A nanobody against a HicB-like antitoxin

The most distinctive residue of this site is a leucine near the end of the target chain, offering a greasy side chain from a loop beside a helical face. The target is a HicB-like antitoxin domain-containing protein from Gammaproteobacteria, and the binder is a nanobody, numbered sequentially rather than by an antibody scheme. All structures and outcomes here are computed predictions, judged at the interface, and none is measured.

Target sequence: MPYPAHITTIDEENGQKAHRIEIGDFDNLHVTATTKEEAVHRASEVLLRTLAIAAQKGERVPSPGALPVNDPDYIMICPLNPGSTPL

Starting nanobody: QVQLVESGGGLVQAGGSLRLSCAASGRTSSIFGAGWFRQAPGKEREFVAVVSISSGIADYAHSVKGRFTISRDNAKNTVYLQMNSLKPEDTAVYYCAVLIPRGYDYLGLYWGQGTQVTVSS

A model of the two together, with the target as the first chain:
Amino acid sequence: MPYPAHITTIDEENGQKAHRIEIGDFDNLHVTATTKEEAVHRASEVLLRTLAIAAQKGERVPSPGALPVNDPDYIMICPLNPGSTPL
Amino acid sequence: QVQLVESGGGLVQAGGSLRLSCAASGRTSSIFGAGWFRQAPGKEREFVAVVSISSGIADYAHSVKGRFTISRDNAKNTVYLQMNSLKPEDTAVYYCAVLIPRGYDYLGLYWGQGTQVTVSS
Repeated sequence: MPYPAHITTIDEENGQKAHRIEIGDFDNLHVTATTKEEAVHRASEVLLRTLAIAAQKGERVPSPGALPVNDPDYIMICPLNPGSTPL
Repeated sequence: QVQLVESGGGLVQAGGSLRLSCAASGRTSSIFGAGWFRQAPGKEREFVAVVSISSGIADYAHSVKGRFTISRDNAKNTVYLQMNSLKPEDTAVYYCAVLIPRGYDYLGLYWGQGTQVTVSS
């Protein structure tokens, strides 16, 4: 159940970077972190929580949008099973 | 289909700890997430925590973050909620739930019977 997400990198005044991830299929689902890896991890956590709350309410979840071709600022976020093979 | 049995609830003083358990049986192979919700008297059932069965990724309601930890033991088909620094406002019936896909754009929840947690001042 992966969703396409847009990553924006912003250079802050103190020389540190901020990485914002937005999952456009959901209203106002975005996270920000100081590293890409943390932002991806946090986005996965927030997406999982969002899906659990939608299920509790009996709401349909948005269908994942298409991943834009040749856009390096888009990645797929999968909250439930980033690796499906049992170890 | 799936049966869920919660345990570990009880009476505890404020500042104390409890560990809730939720054992799943039956058709568990389609479960890909599990969580805890709670319902205090006169209030709607609210989200507490959720965990991915395969990855262990988890998230929490703001009111419990830093105090509660959700985890899973896939070998036992069991999910736990470690509850620390308990407050009287945590008093509720706690329900275990599992996330099961119900088609392309729908997720279903299967609920346990609930376990009472009471935190006295």

That leucine is the target's Leu80. The binder meets the target with its three variable loops (CDR1, CDR2 and CDR3) and with framework residues. Every mutation is in the binder, and each variant is built on and compared with the incumbent, the best design so far.

1. S54R, I100A and Y106S come first. In CDR2, Ser54 hydrogen-bonds to the backbone of target Leu80; in CDR3, Ile100 has no steady contact and Tyr106 lies against target Glu59 and Arg60. Should these mutations be adopted, the target is predicted to be held far more weakly. No reliable complex emerges, so the cause is uncertain, though losing the tyrosine's broad ring may contribute.

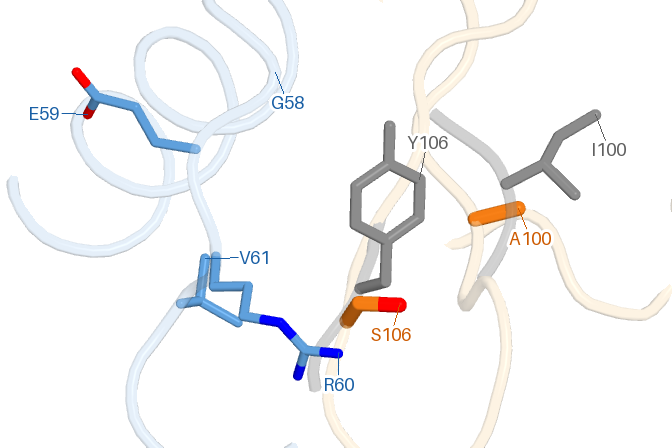
Y106S and I100A near target Gly58 to Val61, with old side chains gray, new ones orange and target residues blue. Here and below, any dashes link polar atoms that lie close in one sampled model; only those that persist from model to model count as bonds in the text.

2. S54Y and I57W put large aromatics in CDR2, where Ser54 bonds to the target's Leu80 backbone and Ile57 rests on its Ser44 and Glu45. The predicted consequence for complex formation is a large loss. The binder finds no dependable placement, perhaps because the rings demand too much room.

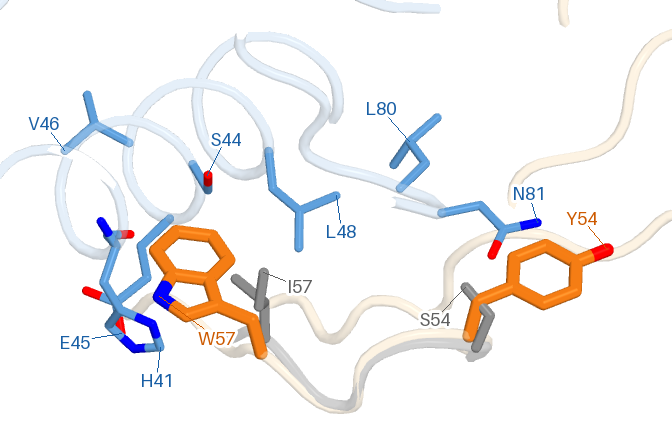
I57W and S54Y, laid onto the incumbent's pose, near target His41, Ser44, Glu45, Leu48 and Leu80.

3. F32I replaces a CDR1 ring that touches target Leu80, and I100V shortens a residue with no steady partner. Relative to the incumbent, predicted binding improves, and both are carried forward. Ile32 still meets Leu80. Binder Ser52 gains a hydrogen bond to the target's Pro79 backbone as Ser54 loses its own, and framework Phe47 reaches target Ala52. A smaller side chain may let the loops settle differently, but neither mutation is isolated.

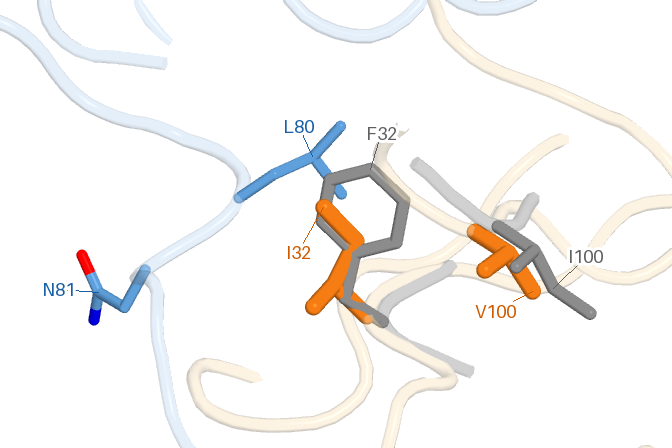
F32I and I100V, with target Leu80 and Asn81.

4. I31T, V50T and Y104A alter all three loops. Ile31 touches target Leu87, Val50 sits on target Leu48 and Ala52, and Tyr104 grazes target Met1. Scoring suggests much poorer binding, with no trustworthy pose. Threonine has valine's shape but carries a hydroxyl, which may be costly against a nonpolar helix patch.

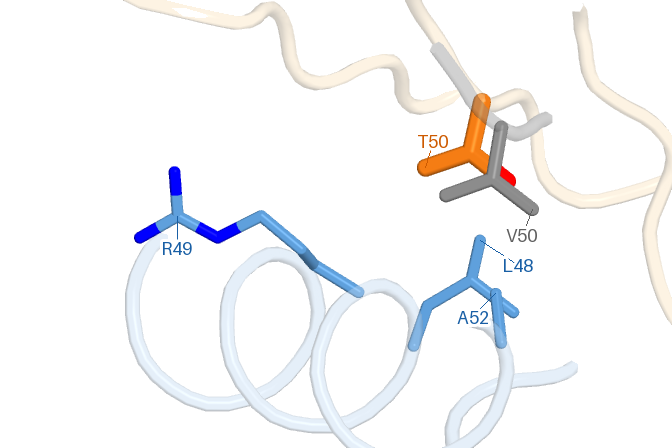
V50T beside target Leu48, Arg49 and Ala52.

5. V50I and L109F enlarge two hydrophobic residues: Val50, on target Leu48 and Ala52, and CDR3's Leu109, on target Ala55 and Gln56. With these adopted, the modelled hold on the target is far weaker. Ile50 keeps the same partners and Phe109 adds target Ala52, which binder Phe47 loses. Crowding around that small alanine is a plausible cause.

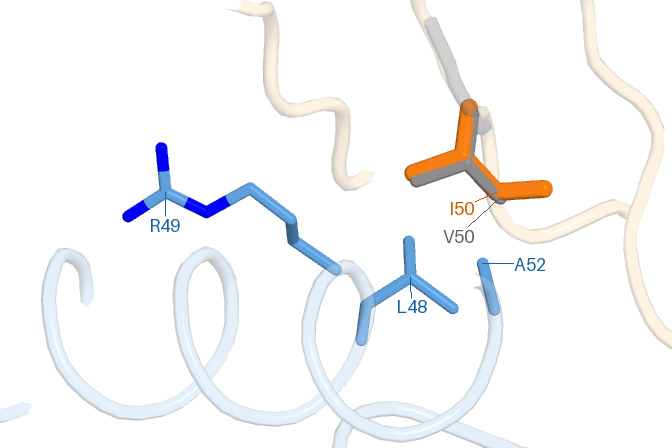
V50I beside target Leu48, Arg49 and Ala52.

6. S52P and A58G change CDR2, where Ser52 bonds to the target's Pro79 backbone and Ala58 brushes its Glu45 and Leu48. The computed effect on the complex is a large loss. Pro52 lies against target Leu48 and Leu80, and Gly58 makes a backbone hydrogen bond to Glu45, but binder Phe47 and Val50 both leave target Ala52. Proline and glycine change backbone preferences and probably reshape the loop.

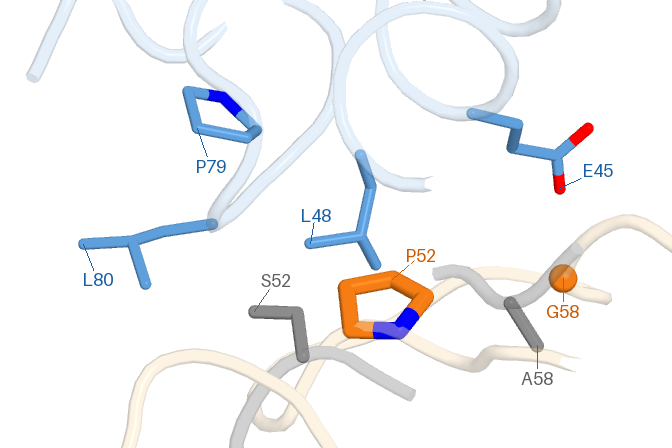
S52P and A58G among target Glu45, Leu48, Pro79 and Leu80.

7. I31V trims the residue touching target Leu87. D59G removes a CDR2 aspartate that forms a salt bridge with target Arg49 but also lies against the like-charged Glu45. Predicted binding deteriorates. Val31 only skims target Thr85, and Gly59 hardly reaches Glu45 and Leu48. Any relief from repulsion seems outweighed, perhaps by lost packing or a looser backbone.

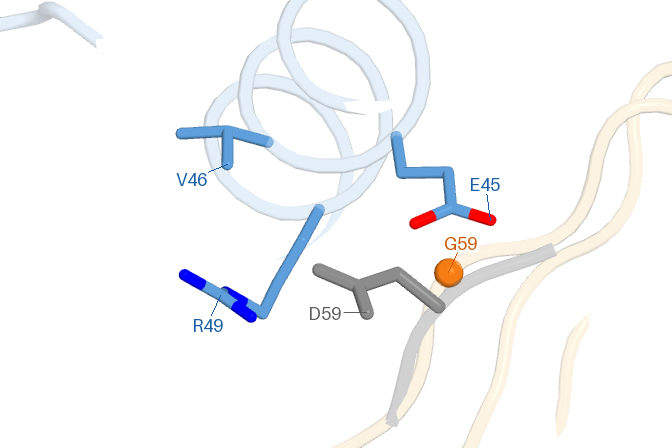
D59G near target Glu45, Val46 and Arg49.

8. L99M and Y104L replace lightly engaged CDR3 residues: Leu99 grazes target Ala52, Ala55 and Leu80, and Tyr104 grazes Met1. Scoring suggests better binding, and this variant becomes the incumbent. Met99 settles against target Ala52 and Leu80, while Leu104 remains peripheral. Binder Ser54 and Ser55 also gain contacts with the target's Leu80 loop. Methionine's flexible, unbranched chain may span the gap better, though the credit cannot be divided.

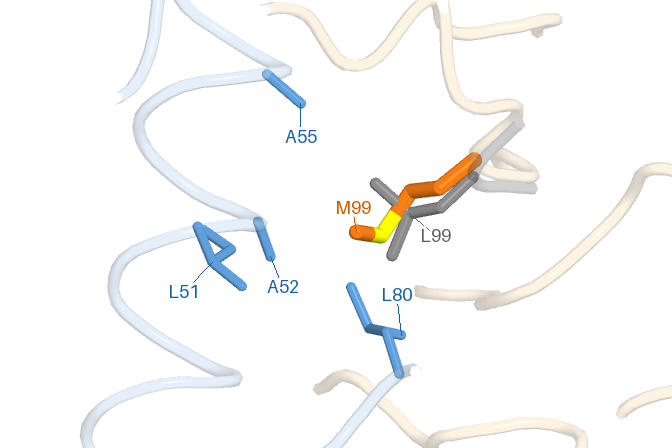
L99M among target Leu51, Ala52, Ala55 and Leu80.

9. Y106T and L109F come next. Tyr106 covers target Gly58, Glu59 and Arg60, and Leu109 meets target Ala55 and Gln56. Should the pair be adopted, the predicted grip is far weaker. Thr106 scarcely reaches the target, and Phe109 again gains target Ala52 while binder Phe47 loses it. That repeated exchange suggests competition for space, and threonine probably cannot replace the ring's surface.

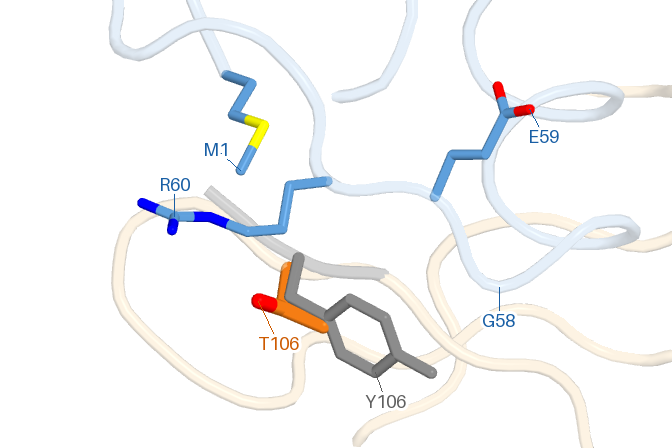
Y106T with target Met1, Gly58, Glu59 and Arg60.

10. S54K replaces a serine that now bonds to the target's Asn81 backbone and touches Pro82; M99F replaces the methionine spanning target Ala52 and Leu80. The predicted result for the complex is a loss. Lys54 only brushes Asn81, and Phe99 trades Leu80 for Ala55. Both weaken contact with the same target loop, which may explain the decline.

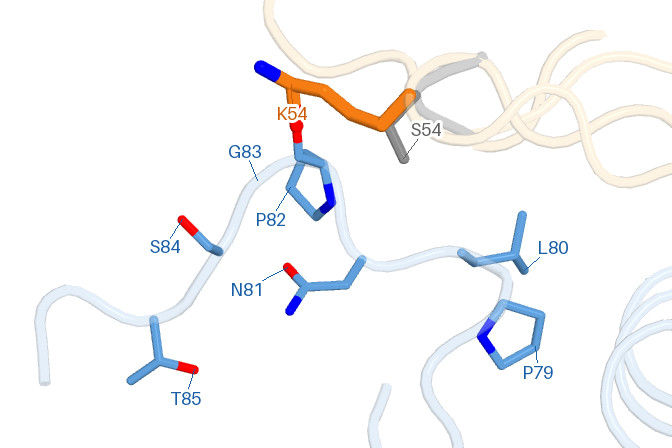
S54K along the target stretch from Pro79 to Thr85.

11. V50L, L104G and D105N are combined. Val50 sits on target Leu48 and Ala52, Leu104 is marginal, and Asp105 has a salt bridge to target Arg60 and a backbone hydrogen bond to Val61. Against the incumbent, computed binding deteriorates sharply. Asn105 keeps the backbone bond and adds one to target Ser63, and Gly104 bonds to Arg60, but the salt bridge is gone. Leu50 keeps its partners, while binder Met99 leaves target Ala52. Lost charge pairing and crowding are both plausible.

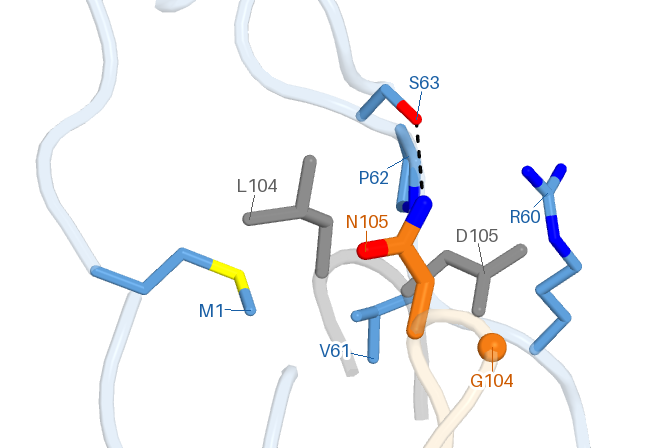
D105N and L104G beside target Met1 and Arg60 to Ser63.

12. I57F, M99L and L104A alter Ile57, on target Ser44 and Glu45; Met99, on target Ala52 and Leu80; and the marginal Leu104. Scoring suggests far poorer binding. Phe57 adds target His41, but Leu99 misses Leu80, Ala104 has no steady contact, and binder Ser54 and Ser55 lose contacts on the Leu80 loop. This largely undoes the contacts gained in variant 8, so the phenylalanine need not be responsible.

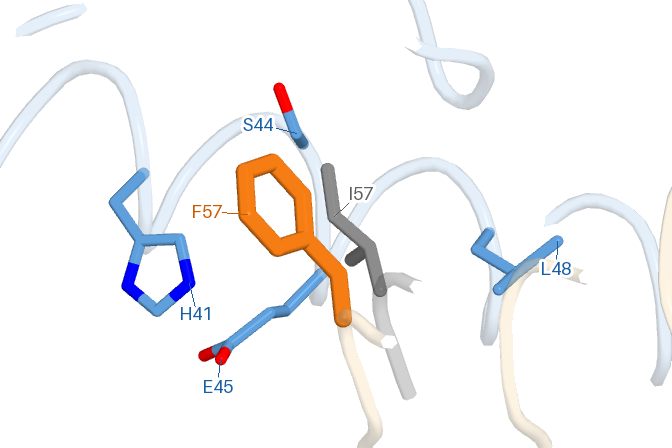
I57F near target His41, Ser44, Glu45 and Leu48.

13. I57W, G103D and D105P replace Ile57, on target Ser44 and Glu45; Gly103, without a steady partner; and Asp105, paired with target Arg60 and Val61. If they are adopted, the expected hold is much weaker. No credible pose results. Proline lacks both the charge and the backbone NH of aspartate, and tryptophan may again be too large.

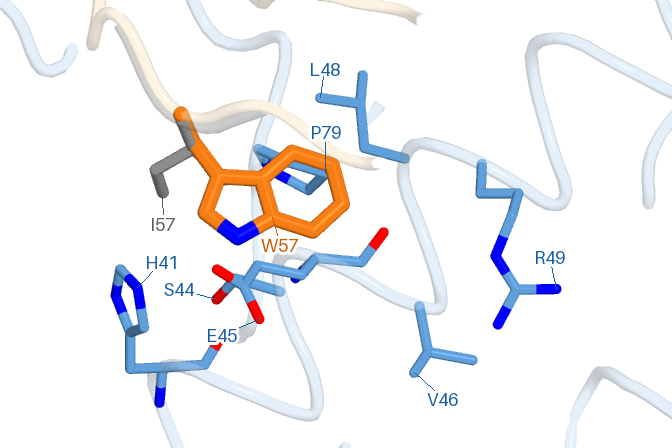
I57W, laid onto the incumbent's pose, near target His41, Ser44, Glu45, Leu48 and Pro79.

14. I32W, S52A and S54I surround one target loop: Ile32 touches its Leu80, while Ser52 and Ser54 bond to the backbone of Pro79 and Asn81. The prediction for complex formation is essentially no difference, and the incumbent stays. Trp32 covers target Leu80 and Asn81, Ala52 meets Leu48 and Leu80, and Ile54 rests on Pro82. Nonpolar packing apparently offsets the lost hydrogen bonds.

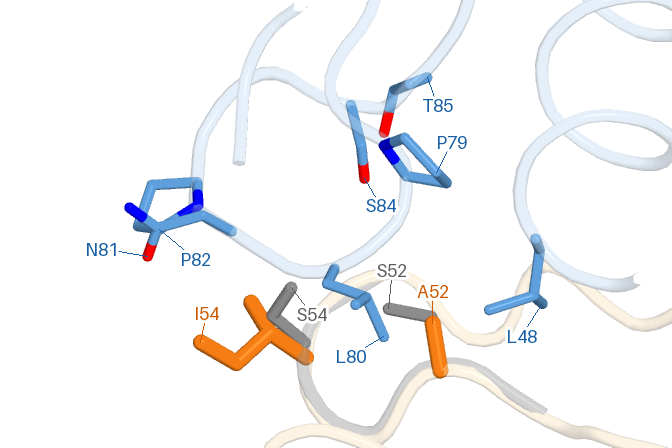
S54I and S52A with target Leu48 and Pro79 to Pro82.

15. I32V, I57F and D59A change Ile32, on target Leu80; Ile57, on target Ser44 and Glu45; and Asp59, salt-bridged to target Arg42 and Arg49 but close to Glu45. Predicted binding improves, and all three are kept. Val32 retains Leu80, Phe57 extends to target His41, Leu48 and Pro82, and Ala59 packs against Glu45 and Leu48. Binder Ser52 and Ser55 shift their hydrogen bonds to the Leu80 backbone. Alanine removes the repulsion while keeping packing that glycine lacked, and it may help the ring seat more fully than in variant 12.

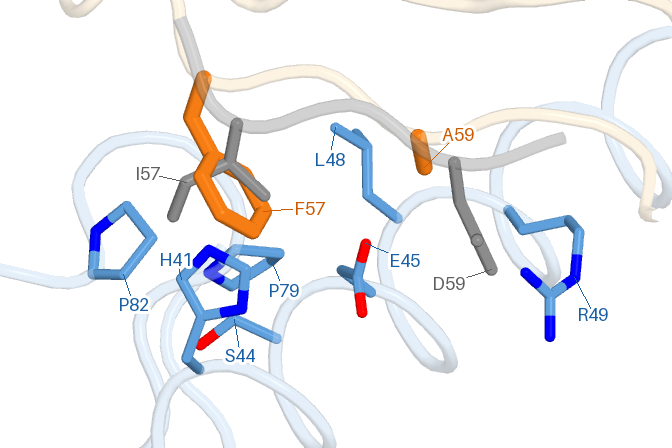
I57F and D59A among target His41, Ser44, Glu45, Leu48, Arg49 and Pro82.

16. S52V removes a hydroxyl bonded to the target's Leu80 backbone, and F57Y adds one to the ring lying between the target's helix and Pro82. Scoring suggests much poorer binding. Val52 touches target Leu48 and Leu80, and Tyr57 bonds to the helix backbone but loses Pro82. Binder Ser54 and Ser55 also lose their bonds to Leu80, so CDR2 has probably shifted on that loop.

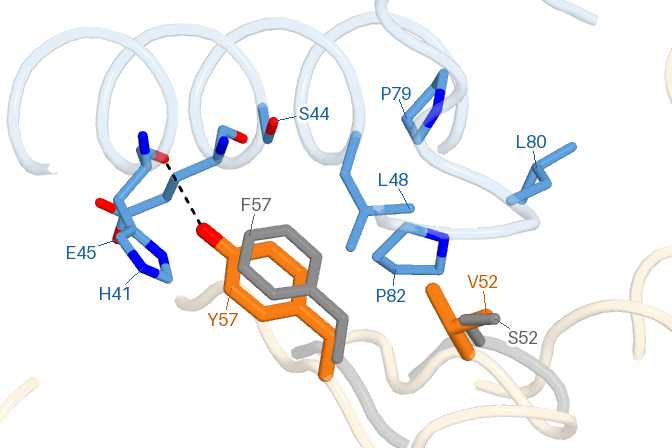
F57Y and S52V near target His41, Glu45, Leu48, Leu80 and Pro82.

17. M99D and L109I replace Met99, on target Ala52, and Leu109, on target Ala55 and Gln56. Should they be adopted, the target is predicted to be held far more weakly. No reliable arrangement appears. Burying a carboxylate against a nonpolar patch is a likely cost, though isoleucine's different branching may also matter.

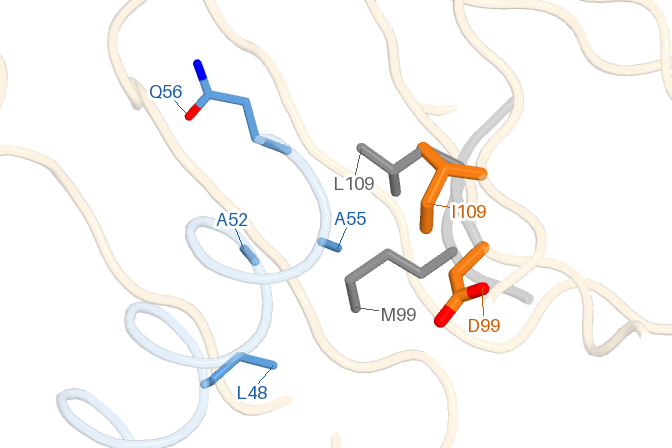
L109I and M99D, laid onto the incumbent's pose, near target Leu48, Ala52, Ala55 and Gln56.

18. F57Y is paired with D105E. Phe57 touches target His41, Ser44, Glu45, Leu48 and Pro82, and Asp105 engages target Arg60 and Val61. The computed consequence is a large loss. Glu105 preserves those interactions and adds a hydrogen bond to target Ser63, whereas Tyr57 retains only His41 and Ser44. Both tyrosine variants lose Pro82, suggesting that the hydroxyl fits poorly, although neither isolates it.

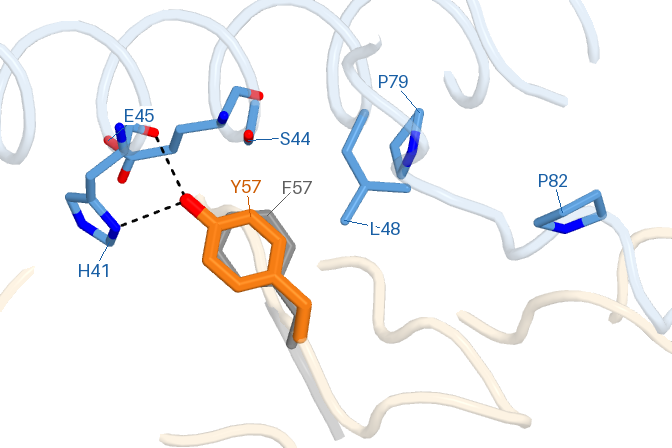
F57Y with target His41, Ser44, Glu45, Leu48, Pro79 and Pro82.

The best design overall is variant 15, predicted to bind far better than the start. It carries F32V, I57F, D59A, L99M, I100V and Y104L.

Final nanobody: QVQLVESGGGLVQAGGSLRLSCAASGRTSSIVGAGWFRQAPGKEREFVAVVSISSGFAAYAHSVKGRFTISRDNAKNTVYLQMNSLKPEDTAVYYCAVMVPRGLDYLGLYWGQGTQVTVSS

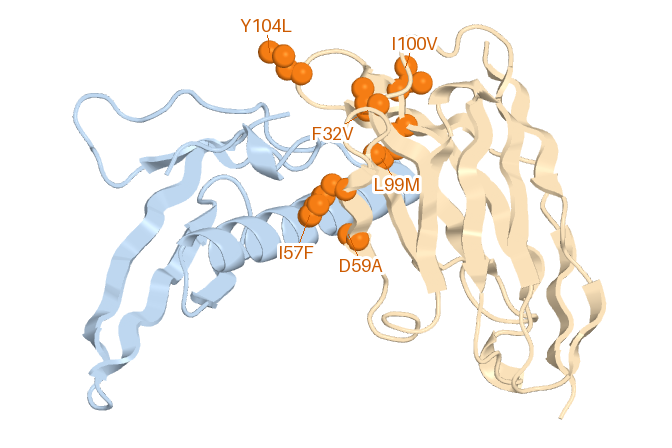
The final complex, with the target pale blue, the binder pale orange and side chains that differ from the start as orange spheres.

What does this target want? The predictions favor closely fitted nonpolar side chains along its helix: binder Phe47 and Val50 around target Ala52, flexible Met99 beside them, and Leu109 on target Ala55 and Gln56, with framework Phe37 and Trp111 also meeting Gln56. Near target Glu45 and Leu48, they favor phenylalanine at binder position 57 together with alanine at 59. On the target's Leu80 loop, they favor a hydrophobic residue at 32 and serines at 52, 54 and 55 that bond to the backbone, although nonpolar replacements at 52 and 54 can break even. At target Arg60, they favor the charge of binder Asp105 and the ring of Tyr106.

Since mutations always come in groups, the cautions are inferences. The predictions argue against extra bulk at binder positions 50 and 109, polar groups at 50 or 99, long cations or tyrosine at 54, tryptophan or tyrosine at 57, glycine at 59, and small side chains at 106.